# Minibinder substitutions against a YbjN domain-containing protein

Target, a YbjN domain-containing protein from Acidimicrobiales: MGDNENDAIDLEHSNGWLAFEMLGTLLEEEEFHPEQLSGTTAYRFGVSGTNGQFRVVAHCNVELEQLYVYVLTDVRVPEPRRGAVAELIARANYGMRIGNFELDMRDGEVRYKSSLDFEHNELTPSLVHNAMMPALATMDRYFAVVMSVAFGSVSPADAITVLEPAPQVPADEFAAEEFPAEEFDDEGFDDDELLDDEFPEFELGEADVSDDASTDTAEDDHPAED

Starting minibinder, 82 residues: MERIESLRDVVEVFRELFPRYGPLFDELIDALEDGEGEFEDELERLAERHGLSPEERREFKQDARNLEAFATVMRRQLRRRR

The predicted pose of the binder on its target:
């Protein structure tokens, strides 16, 4: 005996399912051209950043009402350098406000994860944007430093100082200046790079926060000697 | 420092990271500089032509992707300094 004036459709379109559908619509409206991963409630799309090409997996866990955003690359850190990259991301993650880096020691994958619990709340476009854009910006900002440690034989301690100059900069000032939406579309999307990548496991979601930005520099001129 | 503007520059500077596949990277760079192939298509063609085992093929392709990503970082950072 239900009248449909409040949530009767939630039996078919629970809060999590409505969030999943909104997520897809939002990504299409932003022209990311998302692809739903078969058999999941996750979308995948590519983004060109200033320093690299990235894939994004946005997973809406409809049952737990949680959003996981992963920013991924094609790069795999060689085994001998994984310890150094692990130290690098520990240094970088300290102080991050929204999301953090993860390293899979088994294959050398580095990714950025940002997540949000929206249980009993509406997942809004602003909430998605606020979880996703810092992750994209932070991965892009740190990508050159990650590469310098992974392949350029730069020590993690030295590498991180290039991004975080000795004077502390308030994070609000960084965040306000580092997230123009159009940078993610400037380089164009390379379909071939996206199609050639094996999809990383997107079910490994973990919550984290932080965004720490600094000046971009090119310091990988010294020889790589391992 | 304008030494890293291409994939060839990256290979010349960091060759010791990929000693086993160095000759394949040289062929890859030559093929890409001839201007017709897509990166992943050339990787597959070279792996087939040289008879790489399934494990060698996967390893070679991953190393090549690492190199390309690194070269892209270097080129974009040099362009930003202009």
């Amino acid at each position: 005996m239900g009248d449909n004036e409040n949530d009767a459709i939630d039996l078919e379109h629970s809060n999590g399912w409505l969030a999943f559908e909104m997520l897809g619509t939002l990504l299409e409206e932003e022209e990311f051209h998302p692809e739903q991963l078969s058999g999941t409630t996750a979308y995948r799309f590519g983004v060109s950043g200033t320093n690299g090409q990235f894939r994004v997996v946005a997973h809406c866990n409809v049952e737990l009402e949680q959003l996981y955003v992963y920013v991924l690359t094609d790069v795999r850190v060689p085994e001998p350098r994984r310890g150094a990259v692990a130290e690098l991301i520990a240094r970088a993650n300290y102080g991050m406000r929204i999301g953090n880096f993860e390293l899979d020691m088994r294959d050398g994958e580095v990714r950025y994860k940002s997540s949000l619990d929206f249980e009993h709340n509406e997942l809004t476009p602003s909430l998605v944007h606020n979880a996703m854009m810092p992750a994209l910006a932070t991965m892009d900002r740190y990508f050159a430093v990650v590469m310098s440690v992974a392949f350029g034989s730069v020590s993690p301690a030295d590498a991180i100082t290039v991004l975080e100059p000795a004077p502390q900069v308030p994070a609000d000032e960084f965040a306000a200046e580092e997230f123009p939406a159009e940078e993610f579309d400037d380089e164009g999307f390379d379909d071939d790079e996206l199609l050639d990548d094996e999809f990383p496991e997107f079910e490994l979601g973990e919550a984290d926060v932080s965004d720490d930005a600094s000046t971009d520099t090119a310091e990988d001129d010294h020889p790589a000697e391992d | 420092m304008e030494r890293i503007e291409s994939l060839r520059d990256v290979v010349e500077v960091f060759r010791e990271l990929f000693p086993r596949y160095g000759p394949l990277f040289d062929e890859l760079i030559d093929a890409l500089e001839d201007g017709e192939g897509e990166f992943e298509d050339e990787l597959e063609r070279l792996a087939e032509r040289h008879g790489l085992s399934p494990e060698e093929r996967r390893e070679f392709k991953q190393d090549a992707r690492n190199l390309e990503a690194f070269a892209t970082v270097m080129r974009r950072q040099l362009r930003r300094r202009r």

The site on the target combines a largely hydrophobic helical surface (Phe143, Ala144, Met147, Ser148, Ala150 and Phe151) with loops that include Thr50, Asn51, Asp74 to Arg76, Pro78, Gly152 and Ser153. The binder meets it mostly through helix 4, with Leu17 and Phe18 also reaching target Phe151.

None of these binders has been made or assayed, so all structures and binding effects are computed predictions. Substitutions are always in the binder, and each design is compared with the parent, meaning the best design up to that point.

## Helices 3 and 4

The first design carries E40D, and predicted binding stays about the same. Binder position 40 is in helix 3, where neither Glu nor Asp makes a lasting contact with the target. Shortening the side chain while keeping its charge gives the interface little to respond to, and the starting design remains the parent.

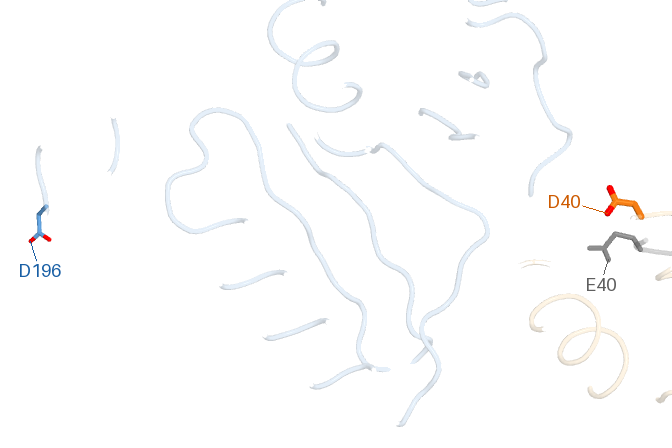
E40D with target Asp196, showing the old side chain in gray, the new one in orange and the target in blue. Here and below, any dashes link polar atoms that lie close in one sampled model; the text counts only contacts that most of the models share.

Together, R65G, N66V and Q77S in helix 4 are predicted to diminish binding. In the parent, Asn66 hydrogen-bonds to the backbone of target Arg76 and lies against target Phe151, while Gln77 only grazes target Ala144 and Arg65 has no stable partner. The new design cannot be placed reliably on the target. Valine's side chain cannot hydrogen-bond and glycine tends to loosen a helix, so either could be responsible. The set is dropped.

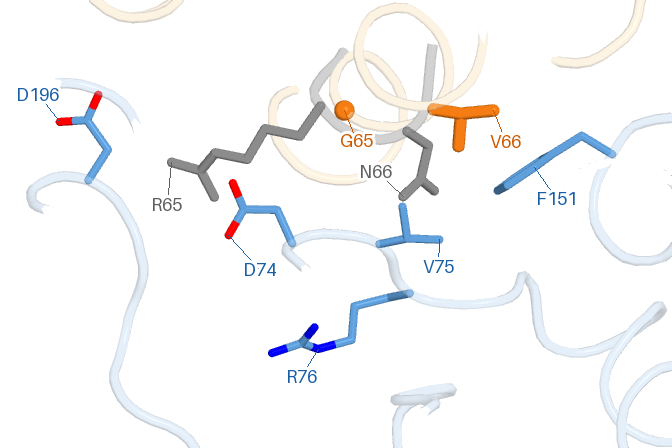
N66V and R65G, overlaid on the parent's pose, with target Asp74, Val75, Arg76 and Phe151.

The combination of M1G, R76K and Q77F leaves predicted binding essentially unchanged. Binder Arg76 hydrogen-bonds to the backbone of target Gly49 and Thr50 and rests against Thr50 and Asn51. In the shifted pose, Lys76 only brushes the latter pair. Phe77 gives up glutamine's light touch on target Ala144, and position 1 stays off the interface. The lost contacts may matter little, or the effects may cancel. The parent stays.

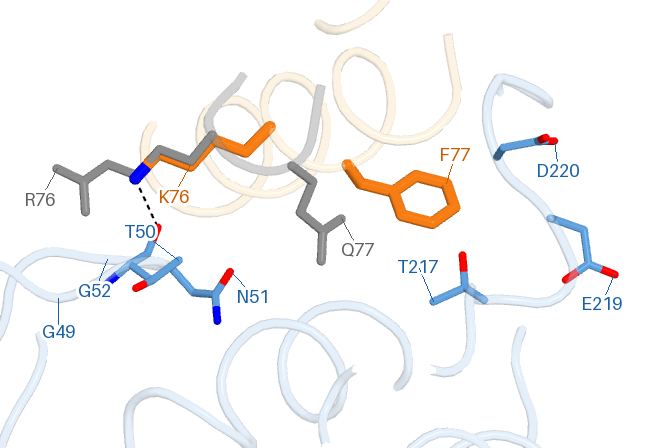
R76K and Q77F with target residues including Gly49, Thr50, Asn51 and Gly52.

M74I, also in helix 4, is predicted to boost binding. Neither methionine nor isoleucine at this binder position holds a contact with the target, so the contacts do not explain the gain. The pose does move, and perhaps the branched side chain changes how helix 4 settles within the binder. This design becomes the parent.

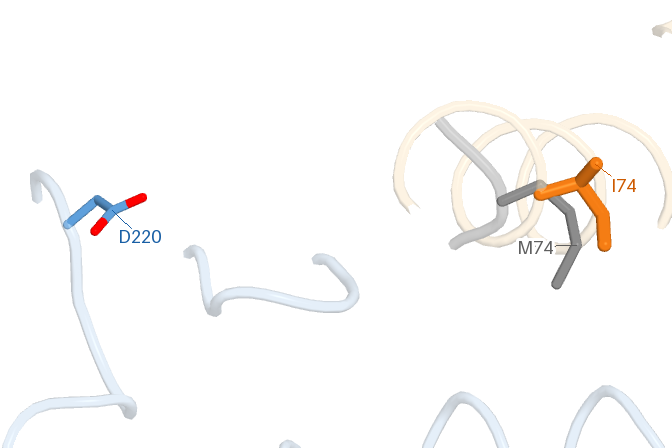
M74I with target Asp220.

Adding R65I, R76K and R80A brings a predicted boost in binding. Where Arg65 just skims target Asp74, Ile65 sits against it. Lys76 does what arginine does in the parent, hydrogen-bonding to the backbone of target Thr50 and touching Thr50 and Asn51. Position 80 has no regular partner before or after. The closer fit at 65 is the visible change, but no single substitution can be given the credit. All three are carried forward.

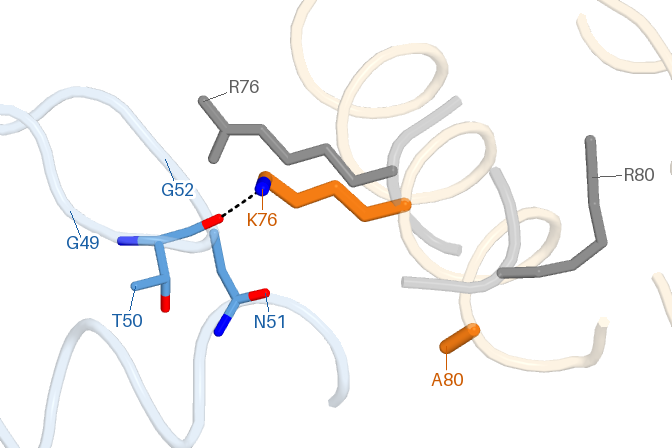
R76K and R80A with the target loop from Gly49 to Gly52.

## Around target Phe151

N66Q is predicted to diminish binding sharply. Like asparagine, Gln66 hydrogen-bonds to the backbone of target Arg76 and touches Phe151, and it also presses against target Val75 and Arg76. Binder Leu17 even picks up target Pro78. However, binder Gln62 stops packing against target Arg76, and Lys76 loses its packing with target Thr50 and Asn51. The extra methylene may preserve the hydrogen bond at the cost of the fit elsewhere along helix 4. The parent keeps Asn66.

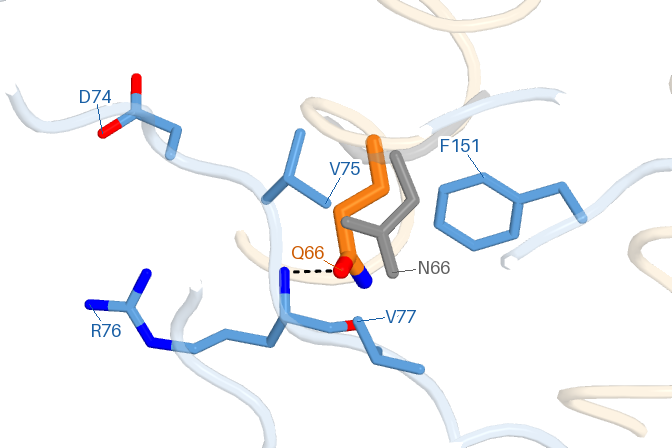
N66Q with target Asp74 to Val77 and Phe151.

With F14Y in helix 1, the prediction is diminished binding. The parent's Phe14 packs against target Phe151, whereas Tyr14 hardly reaches it. Binder Phe18 also comes away from target Pro78, and Lys76 from target Asn51. A hydroxyl adds bulk and needs a polar partner, which probably suits this nonpolar cluster poorly, so Phe14 stays.

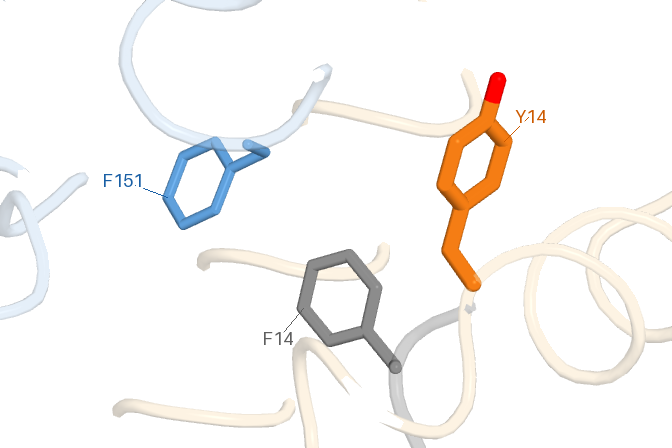
F14Y with target Phe151, the parent overlaid on the new pose.

For N66K, binding is predicted to diminish greatly. Asparagine's hydrogen bond to the target Arg76 backbone and its contact with Phe151 give way to a complex with no dependable placement. Lysine can donate hydrogen bonds, but it is long and charged, a likely mismatch for a spot between a loop backbone and an aromatic ring. It is not kept.

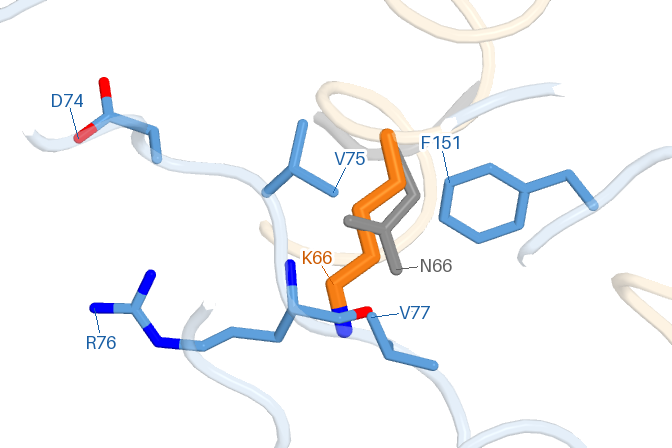
N66K, overlaid on the parent's pose, with target Asp74 to Val77 and Phe151.

## The target-facing side of helix 4

Q77W is predicted to diminish binding. Gln77 makes only glancing contact with target Ala144, and the much larger tryptophan finds no steady partner at all. The pose shifts and binder Lys76 slips off target Asn51. There seems to be no pocket here to reward a big ring, and the parent is retained.

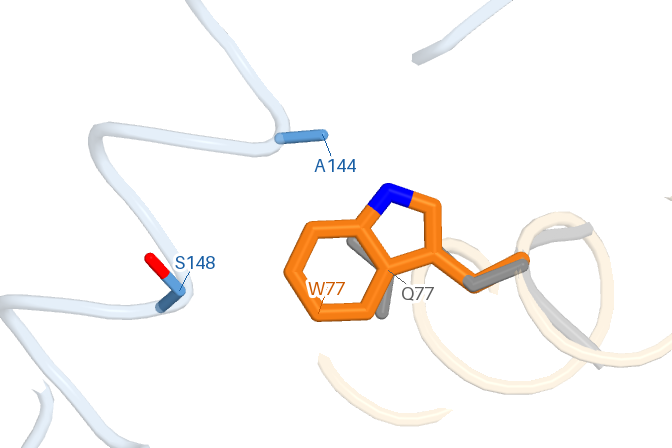
Q77W with target Ala144 and Ser148.

A design combining M1I, V73A and Q77E is expected to diminish binding. In this parent, Met1 lies on target Ser148 and Val154, contacts that Ile1 lacks. Ala73 still reaches target Phe143, Ala144 and Met147, though with less nonpolar surface than valine, and Glu77 loses the faint contact with Ala144. As the pose shifts, binder Ala69 meets target Phe143 and Lys76 leaves target Asn51. Thinner hydrophobic packing is a plausible cause, but the three effects cannot be separated. None is carried forward.

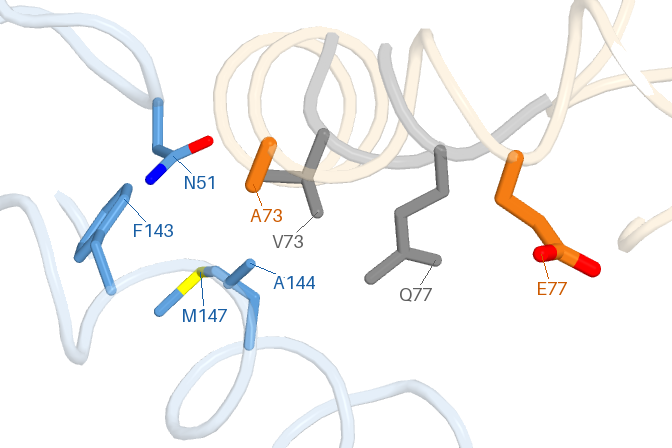
V73A and Q77E with target Asn51, Phe143, Ala144 and Met147.

N66L causes a large predicted drop in binding. No credible pose emerges to replace the one in which Asn66 links the target Arg76 backbone and Phe151. Leucine is similar to asparagine in size and shape but has no amide, while the earlier glutamine has the amide on a longer arm. Taken together, the results suggest that this position needs both the polar group and the short reach. Asn66 stays.

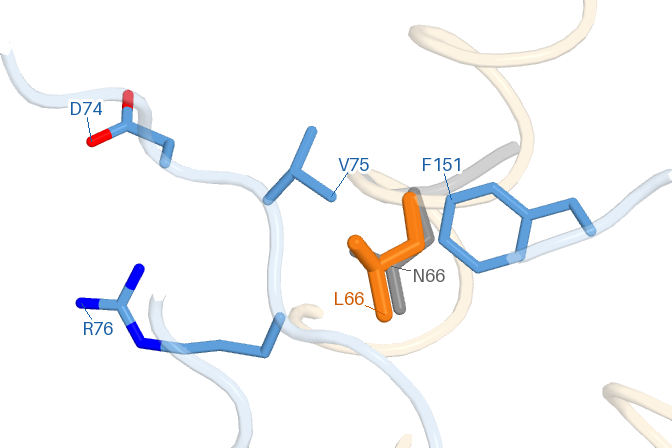
N66L, overlaid on the parent's pose, with target Asp74, Val75, Arg76 and Phe151.

I65N makes little difference to predicted binding. Asn65 rests against target Asp74 as isoleucine does. The pose adjusts so that binder Leu17 reaches target Pro78 and Ala69 reaches Phe143, while Lys76 trades its packing with target Thr50 and Asn51 for a hydrogen bond to Asn51. Position 65 apparently does not have to be hydrophobic, which is reasonable next to an aspartate. The parent keeps Ile65.

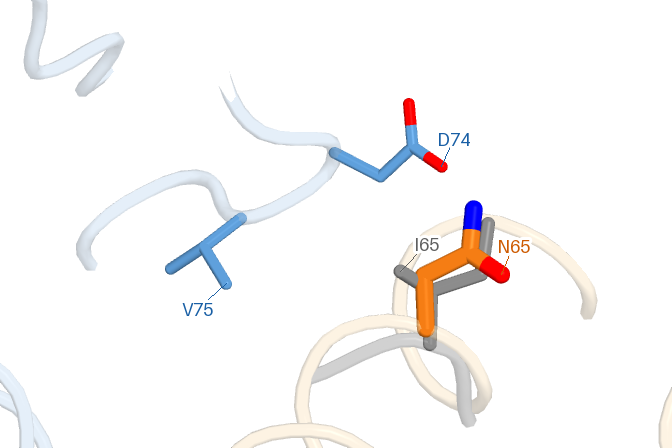
I65N with target Asp74 and Val75.

## The N-terminal region and the edges of the site

Predicted binding holds about level with M1V. At the binder's N-terminus, valine keeps methionine's contacts with target Ser148 and Val154, although binder Lys76 no longer lies against target Asn51. The smaller nonpolar side chain seems adequate here, and with no gain the parent stays.

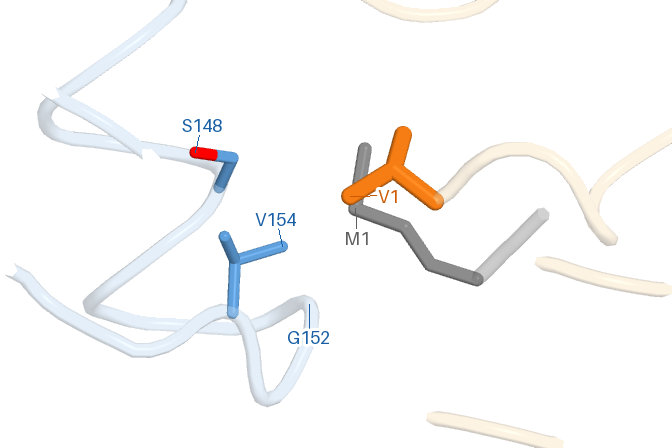
M1V with target Ser148, Gly152 and Val154.

E27R in helix 2 is predicted to boost binding. Neither side chain has a persistent contact with the target, and binder Lys76 actually loses its packing with target Thr50 and Asn51, so the contacts offer no explanation. The target is very acidic, and reversing a negative charge might help at long range. That is only a guess, since an earlier gain came with a loss of positive charge. This design becomes the parent.

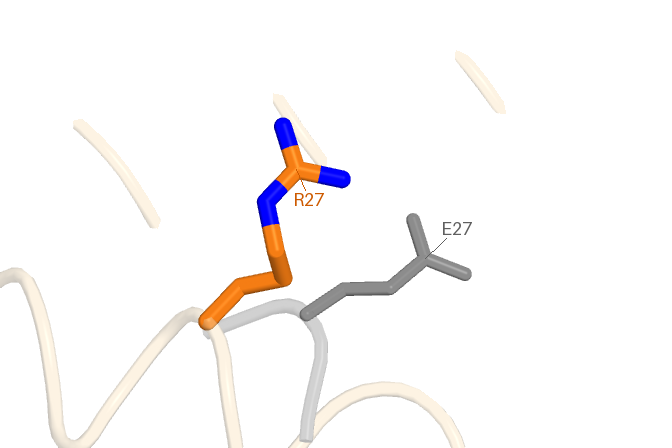
E27R, with no target residue close enough to draw.

L17R, V73H and K76N together are predicted to diminish binding severely. Leu17's packing against target Phe151 is replaced by hydrogen bonds from Arg17 to the Phe151 backbone and to target Ser153. Where Val73 covers target Phe143 and Ala144, His73 touches Ala144 and Met147 and hydrogen-bonds to Ser148. Asn76 loses lysine's bond to the target Thr50 backbone and only skims that loop, and the pose moves. The new hydrogen bonds may not repay the lost nonpolar packing, though no substitution can be blamed alone. The parent is kept.

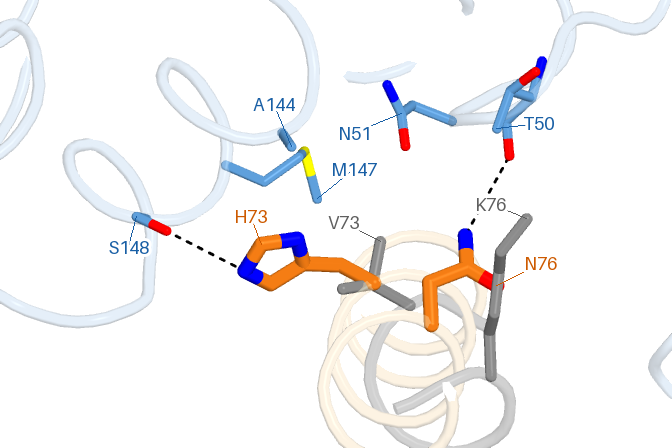
V73H and K76N with target Thr50, Asn51, Ala144, Met147 and Ser148, the parent overlaid on the new pose.

## The whole interface

The best design overall carries E27R, R65I, M74I, R76K and R80A. It is predicted to bind far better than the starting design, and its interface is modelled with confidence.

Final sequence: MERIESLRDVVEVFRELFPRYGPLFDRLIDALEDGEGEFEDELERLAERHGLSPEERREFKQDAINLEAFATVIRKQLRARR

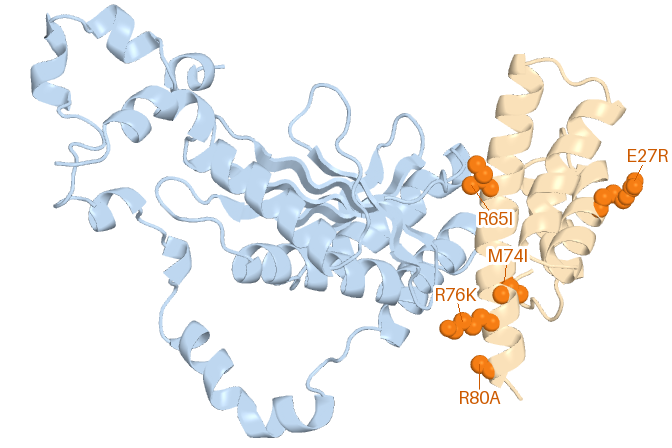
The final complex, with the target in pale blue, the binder in pale orange and side chains that differ from the start as orange spheres.

Above all, the predictions favor Asn at binder position 66, a short amide that bonds to the target Arg76 backbone while lying against Phe151. They also favor nonpolar side chains over the target's hydrophobic surface. Binder Phe14, Leu17, Phe18 and Phe70 gather around target Phe151, with Phe18 extending to Pro78 and Phe70 to Met147 and Gly152, while Val73 covers target Phe143 and Ala144. Of these, only position 14 is tested by itself.

Along the loops, binder Gln62 bonds to the target Asp74 backbone, and a long Lys or Arg at 76 reaches the target Thr50 backbone. Position 65 accepts Ile or Asn, and position 1 accepts Met or Val. Ile74 and Arg27 are favored too, for reasons the contacts do not reveal.

The predictions argue against Gln, Lys or Leu at 66, Tyr at 14 and Trp at 77. Less certainly, they discourage shrinking Val73 or exchanging the nonpolar contacts at 17 and 73 for polar ones, even when new hydrogen bonds appear.